Side-chain changes in a minibinder for a MarR family regulator

Our target is a MarR family transcriptional regulator from Bullifex, or possibly one domain of it. The site is a mostly helical surface, where leucines and isoleucines lie among polar and charged side chains.

Target sequence: MRYSHPKLRRINHLISELDHIYHEAALSFKLTDSEFSILYTLCVEGDGCALNQLVQYAALPKQTVNSALRKLEEGKIITLTLNGKRKKNVNLTKLGQELCLKTVIKVIELENSIFLLWGEEKSDRYIEETREYNNLMQEGLNNICKSN

Starting minibinder, 93 residues: SKYSKEEIKAIIAQAYGYTKAILNLLKNISEEEKEKIKELAKLLKKAYENVKDKEKFKKVLKEVFELGKEIKSLPEHAKEQVEFLEKLYKEMN

Modelled complex:
Amino acid sequence: MRYSHPKLRRINHLISELDHIYHEAALSFKLTDSEFSILYTLCVEGDGCALNQLVQYAALPKQTVNSALRKLEEGKIITLTLNGKRKKNVNLTKLGQELCLKTVIKVIELENSIFLLWGEEKSDRYIEETREYNNLMQEGLNNICKSN
Amino acid sequence: SKYSKEEIKAIIAQAYGYTKAILNLLKNISEEEKEKIKELAKLLKKAYENVKDKEKFKKVLKEVFELGKEIKSLPEHAKEQVEFLEKLYKEMN
Repeated sequence: MRYSHPKLRRINHLISELDHIYHEAALSFKLTDSEFSILYTLCVEGDGCALNQLVQYAALPKQTVNSALRKLEEGKIITLTLNGKRKKNVNLTKLGQELCLKTVIKVIELENSIFLLWGEEKSDRYIEETREYNNLMQEGLNNICKSN
Repeated sequence: SKYSKEEIKAIIAQAYGYTKAILNLLKNISEEEKEKIKELAKLLKKAYENVKDKEKFKKVLKEVFELGKEIKSLPEHAKEQVEFLEKLYKEMN
């Protein structure tokens, strides 16, 4: 007998399938998952993204992001610029923009096409239900952990 | 053809979005080429809106690939999308 609500197993399988789809895309583009995530985030959030925002939105450990950025900088894909005393912005170079058009932009525009096909109401419902799930998880985990 | 109307709509939506991304990311395109790319995006949106009207859709698809072939600065992926739409047009005849 399985210990779970029937829908939990279904959603877990869907999440795993989606993770695999993105991983296979990264492999096909000859990018690590970290490089894919960083380039993806730069394109979605905008060029010149602050390093701390990049760490937050890519949902990767800071050391993982820093290591991948070092490699991308060595490859002339990105540059780092100062936007204050201790803050860095991450910028795509011209070579980085061309790389994104061959890789992550294809995936982003696939994702955008799904929202276009769904239309505004279905897209907004998907976003709201996802937000509500995440909020309930966060609220519940705060109570369980007691060490917020 | 071997593609459903929903599959065709998805392919055109991707091409529309990708064509707009070209304008946002490639900064060294001439103004003449930029105007052609803007027109290509408009035609792709029009094709998307008219998938169910066979005669209008065919006419718009022809405009799409004819303009797309004139644009020298199209990235390879966009050229492939244009070539797919030309193949689709020919299969409809």

Every structure I describe, and every gain, loss or tie, was a computed estimate and not a measurement. At the start, the binder's first helix lay along the target from L101 to L117, its second helix reached target L116 and L117, and its fourth met target K106. Each variant was made from the best design so far, the working design, and compared with it.

We began with N28Y and H77N. Binder N28, in a loop, grazed target K94, while H77, in the fourth helix, rested against target K106. This binder was predicted to be a far weaker hit than the working design. It had no reliable placement on the target, and I cannot apportion the loss between the mutations.

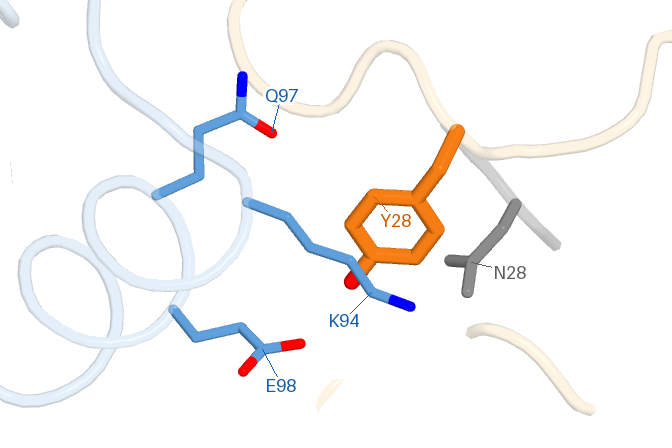
N28Y near target K94, Q97 and E98, with the old side chain gray, the new one orange and target residues blue. The close-ups each come from a single predicted structure, whose polar contacts are dashed; the discussion ignores those that don't recur across predictions.

Next came Q14V, in the first helix, where the glutamine lay against target L110. Predicted affinity went sharply down, and again no dependable pose emerged. Valine is shorter, branches close to the backbone and cannot hydrogen-bond through its side chain, so it may have suited neither the helix nor this partly polar surface.

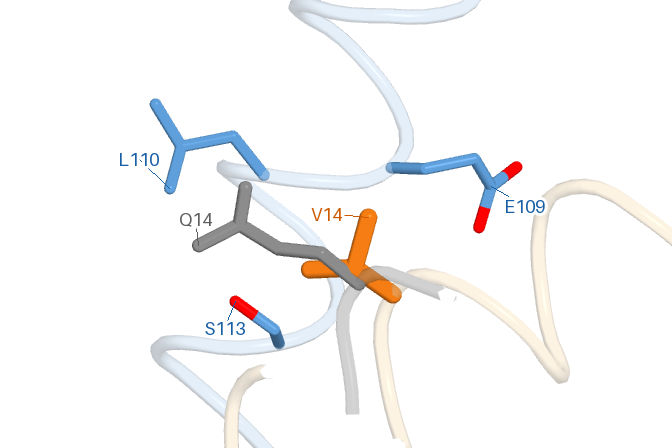
Q14V with target E109, L110 and S113.

E6K and Y18W then changed the first helix together. Binder E6 brushed target L117, while Y18 contacted target L101 and I105 and hydrogen-bonded to the L101 backbone. With these mutations, the complex was expected to be far less stable. There was no trustworthy pose. Tryptophan may have been too bulky, but the charge reversal could also have contributed.

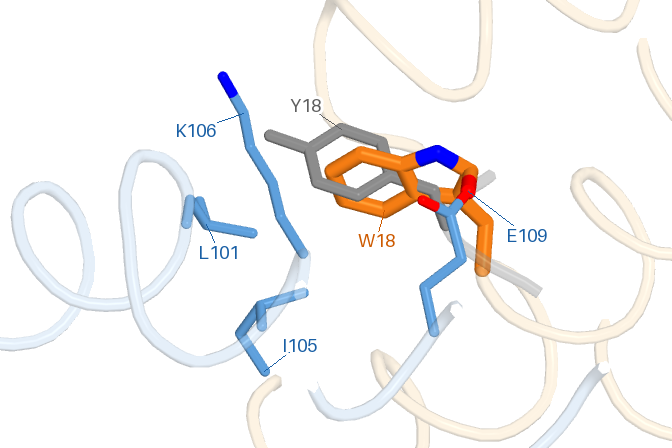
Y18W with target L101, I105, K106 and E109.

K9R replaced a first-helix lysine that leaned on target L117. Per the model, it probably left affinity about the same. Arginine made the same contact, as one might expect of another long, positive side chain, and we kept the lysine.

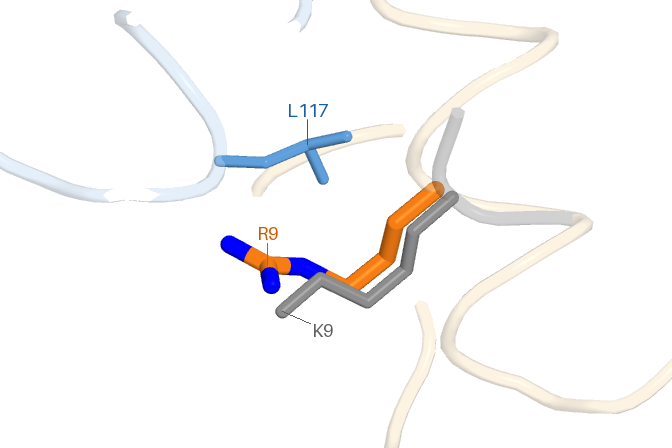
K9R beside target L117.

H77L returned to the histidine against target K106. Carrying it, the binder was predicted to attach far less firmly, and it could not be placed with confidence. Since this mutation stood alone, I infer that the position needed something leucine lacks, perhaps a flat ring or a polar group.

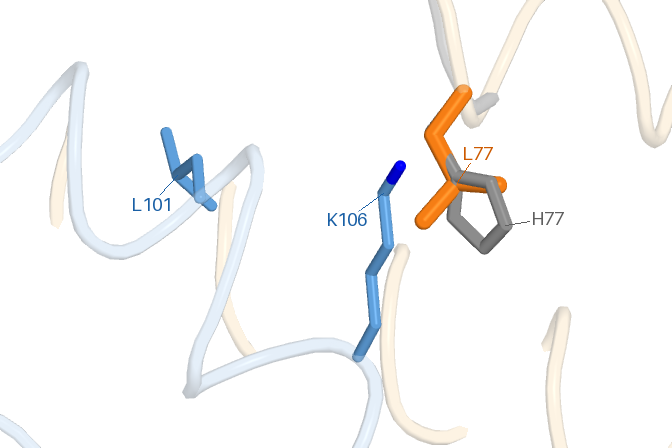
H77L, laid onto the earlier design's pose, with target L101 and K106.

Y18F removed the hydroxyl from the tyrosine that touched target L101 and I105 and bonded to the L101 backbone. The result was a weaker predicted hit than the working design. The bond disappeared and the binder shifted, putting F18 against target I105 and E109. Binder Y16, G17 and A21 gained contacts, while K9, A13 and Q14 lost theirs. The hydroxyl may have helped hold this starting arrangement in place.

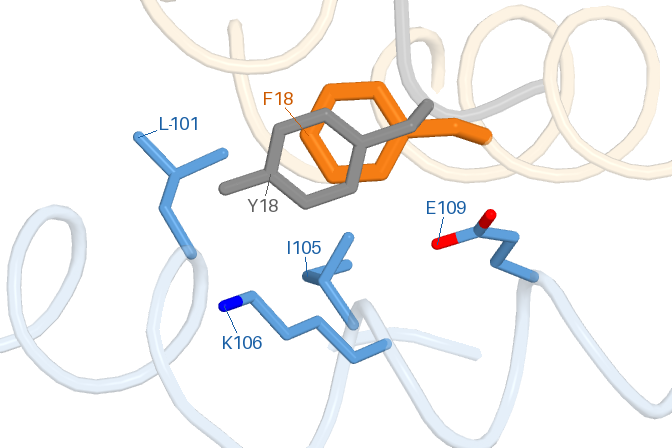
Y18F with target L101, I105, K106 and E109.

We then had A10P and Y48F. Binder A10, in the first helix, skimmed target S113 and L117, and Y48, in the second, covered target L116 and L117. Predicted affinity went up, and both mutations entered the working design.

F48 stayed on both leucines, a natural setting for a nonpolar ring, while P10 only grazed L117. The pose shifted, bringing binder A13 onto target L117, Y16 onto L116, and the G17 backbone into a hydrogen bond with N112. Binder K9 left L117, Q14 left L110, and Y18 lost its backbone bond, which was evidently not indispensable. Neither mutation can take the credit alone.

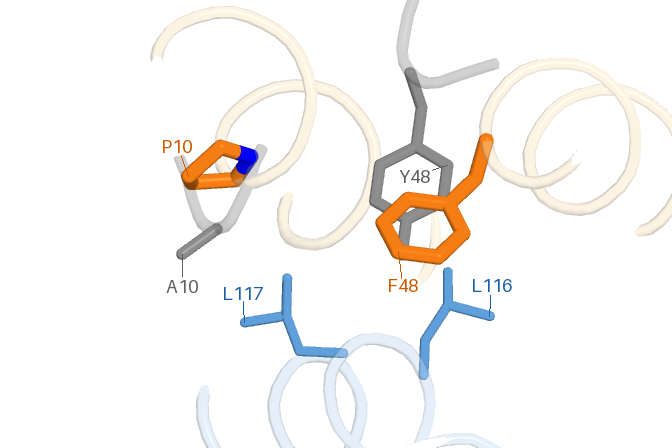
Y48F and A10P with target L116 and L117.

F48H replaced that phenylalanine spanning target L116 and L117. With histidine there, the modelled complex was less stable. H48 kept L116 but lost L117, suggesting that a smaller, more polar ring covered the leucine pair poorly.

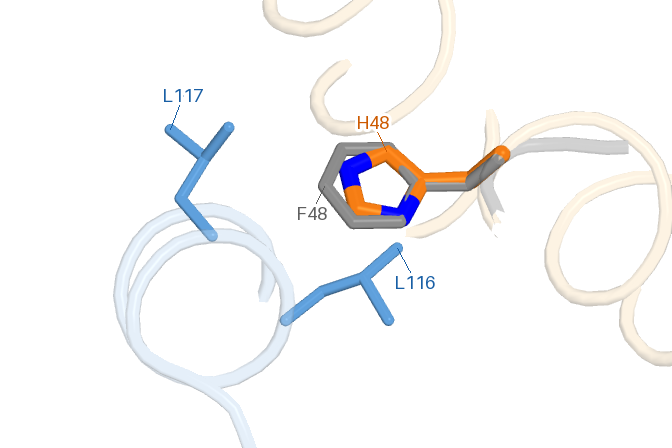
F48H beside target L116 and L117.

A21V enlarged a first-helix alanine that sat against target I105 and I108. According to the model, it probably lowered affinity a great deal. No convincing pose remained. Hydrophobic neighbours do not guarantee spare room, and I suspect valine crowded the helices where they approached closely.

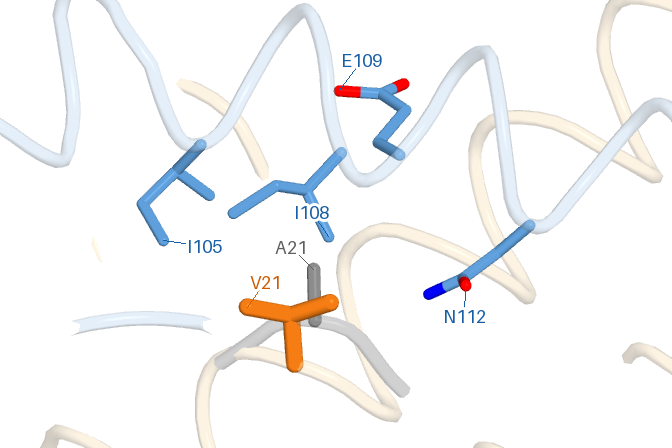
A21V with target I105, I108, E109 and N112.

L25F came at the end of the first helix, where leucine touched target Q97, C100, L101 and I105. With phenylalanine, the binder was expected to attach more firmly, and this became the working design.

The ring kept those partners and also reached target C43 and L92, apparently filling a largely hydrophobic pocket more completely. Elsewhere, binder Q14 regained target L110, L26 regained L101, and Y18 recovered its backbone bond. In exchange, binder A21 left target I105, and hydrogen bonds from N24 to the target V44 backbone and from Q81 to target E109 were lost.

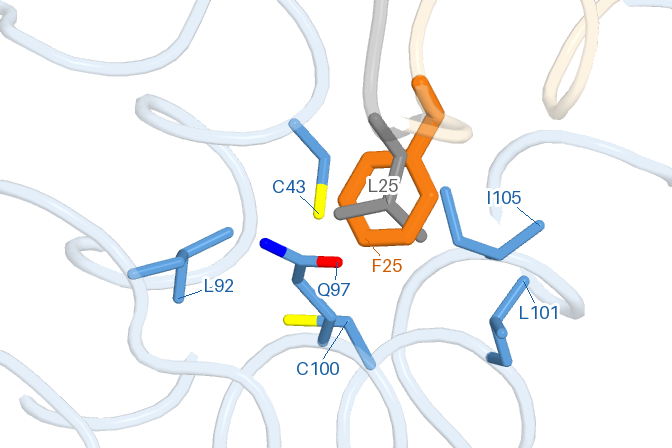
L25F with target C43, L92, Q97, C100, L101 and I105.

Q14H and H77R followed. Binder Q14 now lay against target E109 and L110, while H77 touched target K106 and hydrogen-bonded to E109. The pair gave a predicted hit comparable to the working design, which stayed as it was.

H14 kept the glutamine's partners, added target S113 and bonded to E109. R77 formed a salt bridge with E109 but brought its positive charge close to K106. Binder Y18 also lost its backbone bond, and L26 and K45 lost contacts. Gains and costs may have cancelled.

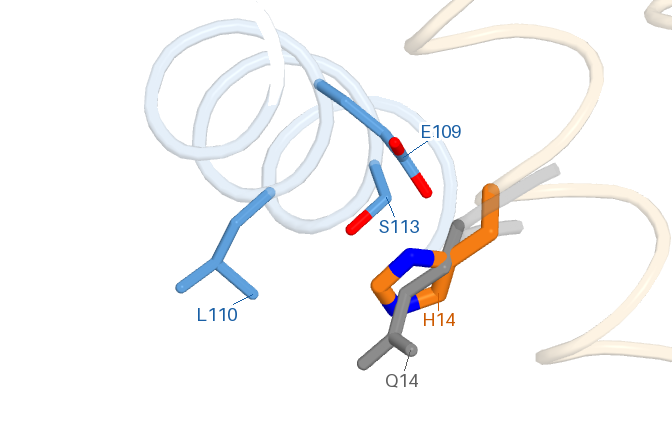
Q14H with target E109, L110 and S113.

H77R was then paired with Q81H in the same helix. The original H77 met target K106 and E109, whereas Q81 scarcely reached E109. Predicted affinity went down. R77 again bridged to E109 but no longer rested on K106, and H81 made only glancing contact with E109. Binder K45 gained a salt bridge to target E120, but Q14 lost its packing and Y18 its backbone bond. The new salt bridges seemingly did not make up for those losses.

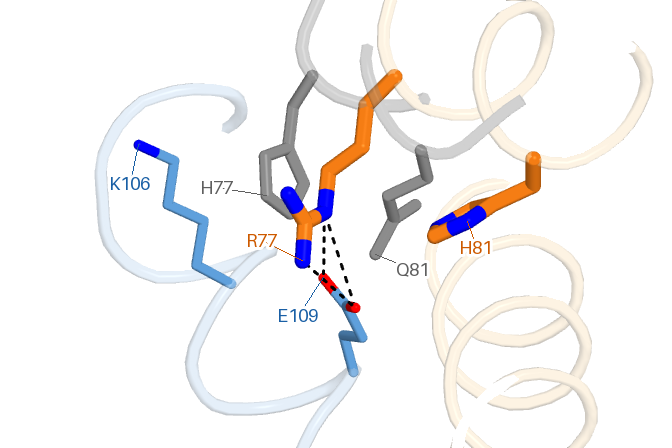
H77R and Q81H with target K106 and E109.

F25W came together with K27G. Binder F25 occupied the pocket between target C43 and I105, and K27, in the adjoining loop, formed a salt bridge with target D47. Given both mutations, the complex was predicted to be less stable. W25 kept target C43, L92, Q97 and I105 but lost C100 and L101, glycine made no lasting contact, and first-helix contacts rearranged. An oversized ring, the missing salt bridge or both could explain this.

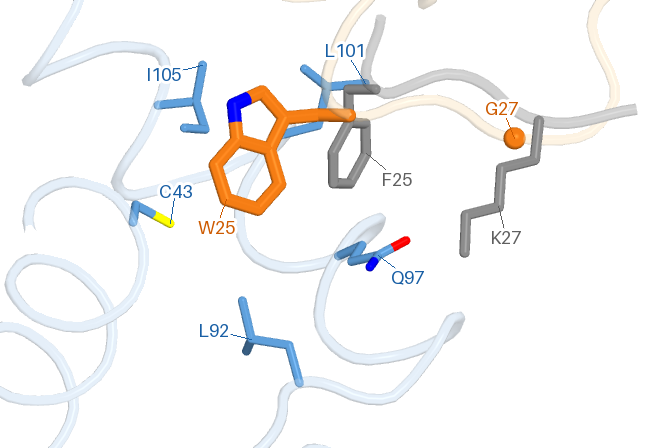
F25W and K27G, with the old binder laid onto the new pose, near target C43, L92, Q97, L101 and I105.

K45V was combined with Q81H. Binder K45, in the second helix, lay on target L116, and Q81 just brushed target E109. Per the model, the pair probably boosted affinity, and both were carried forward. V45 kept the L116 contact, plausibly a better match without the charge, and H81 now hydrogen-bonded to E109. Q81H had made no such bond alongside R77, so its effect may have depended on its neighbour. The two contributions were not separated.

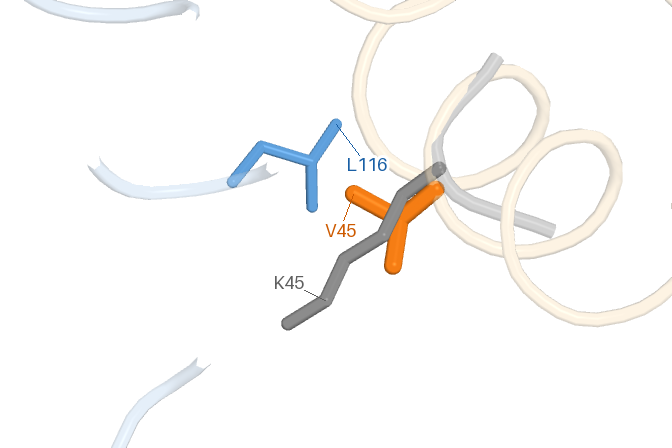
K45V beside target L116.

F48R put a charge in place of the ring on target L116 and L117. Carrying it, the binder was predicted to hold less firmly. Arginine stayed on L116 but traded packing against L117 for a hydrogen bond to its backbone. As with histidine, the likely cost was poorer cover of the leucines.

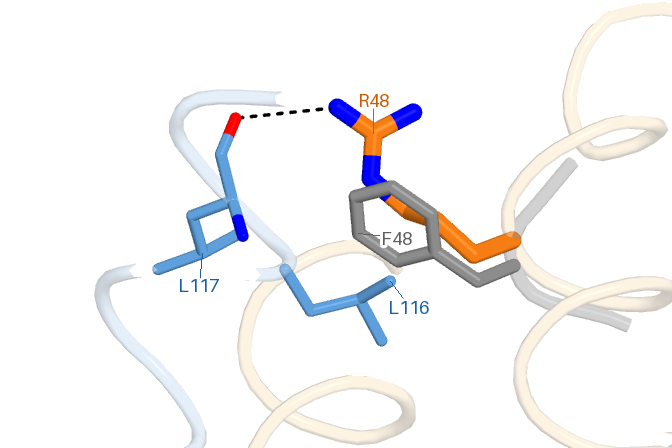
F48R with target L116 and L117.

F25Q and F48Y changed both phenylalanines, F25 in its pocket and F48 on target L116 and L117. This was predicted to be a far weaker hit than the working design. Y48 retained both leucines. Q25 touched target C43 and I105 and bonded to the C43 backbone, but lost L92, Q97, C100 and L101. I suspect the underfilled pocket mattered most, although the restored hydroxyl at 48 may also have hurt.

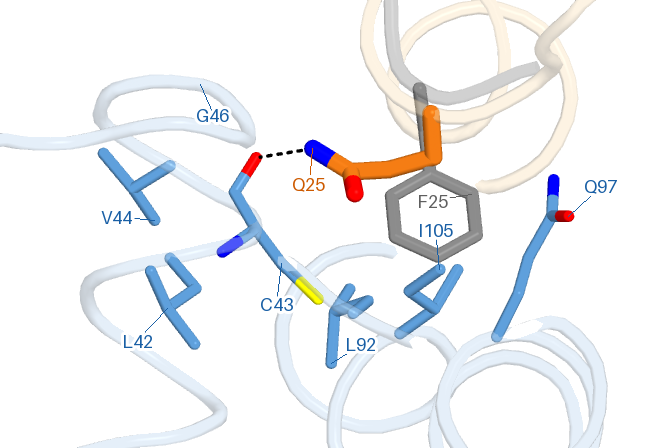
F25Q with nearby target residues including C43, L92, Q97 and I105.

The best design overall therefore carried A10P, L25F, K45V, Y48F and Q81H. It was predicted to bind far better than the start, with a confidently modelled interface.

Final sequence: SKYSKEEIKPIIAQAYGYTKAILNFLKNISEEEKEKIKELAKLLVKAFENVKDKEKFKKVLKEVFELGKEIKSLPEHAKEHVEFLEKLYKEMN

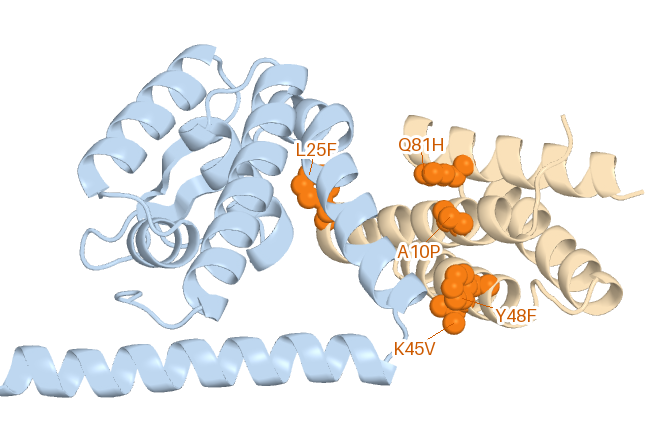
The final complex, with the target pale blue, the binder pale orange and side chains that differ from the start as orange spheres.

So what does this target want? The predictions favored nonpolar cover of two patches. Phenylalanine at binder position 25 suited the pocket lined by target C43, L92, Q97, C100, L101 and I105. Phenylalanine at 48 spanned target L116 and L117, accompanied there by binder A13, Y16 and V45. Between the patches, the favored design stayed small, with A21 against target I108 and the G17 backbone bonded to target N112.

The polar parts of the site were met by binder Q14 against target E109 and L110, Y18 bonded to the target L101 backbone, K27 paired with target D47, and histidines at 77 and 81 bonded to target E109. The predictions argued against valine at 14 or 21, phenylalanine at 18, leucine at 77, and histidine or arginine at 48, and less conclusively against tryptophan at 18 or 25 and glutamine at 25. They did not favor buying a new hydrogen bond or salt bridge at the price of existing packing.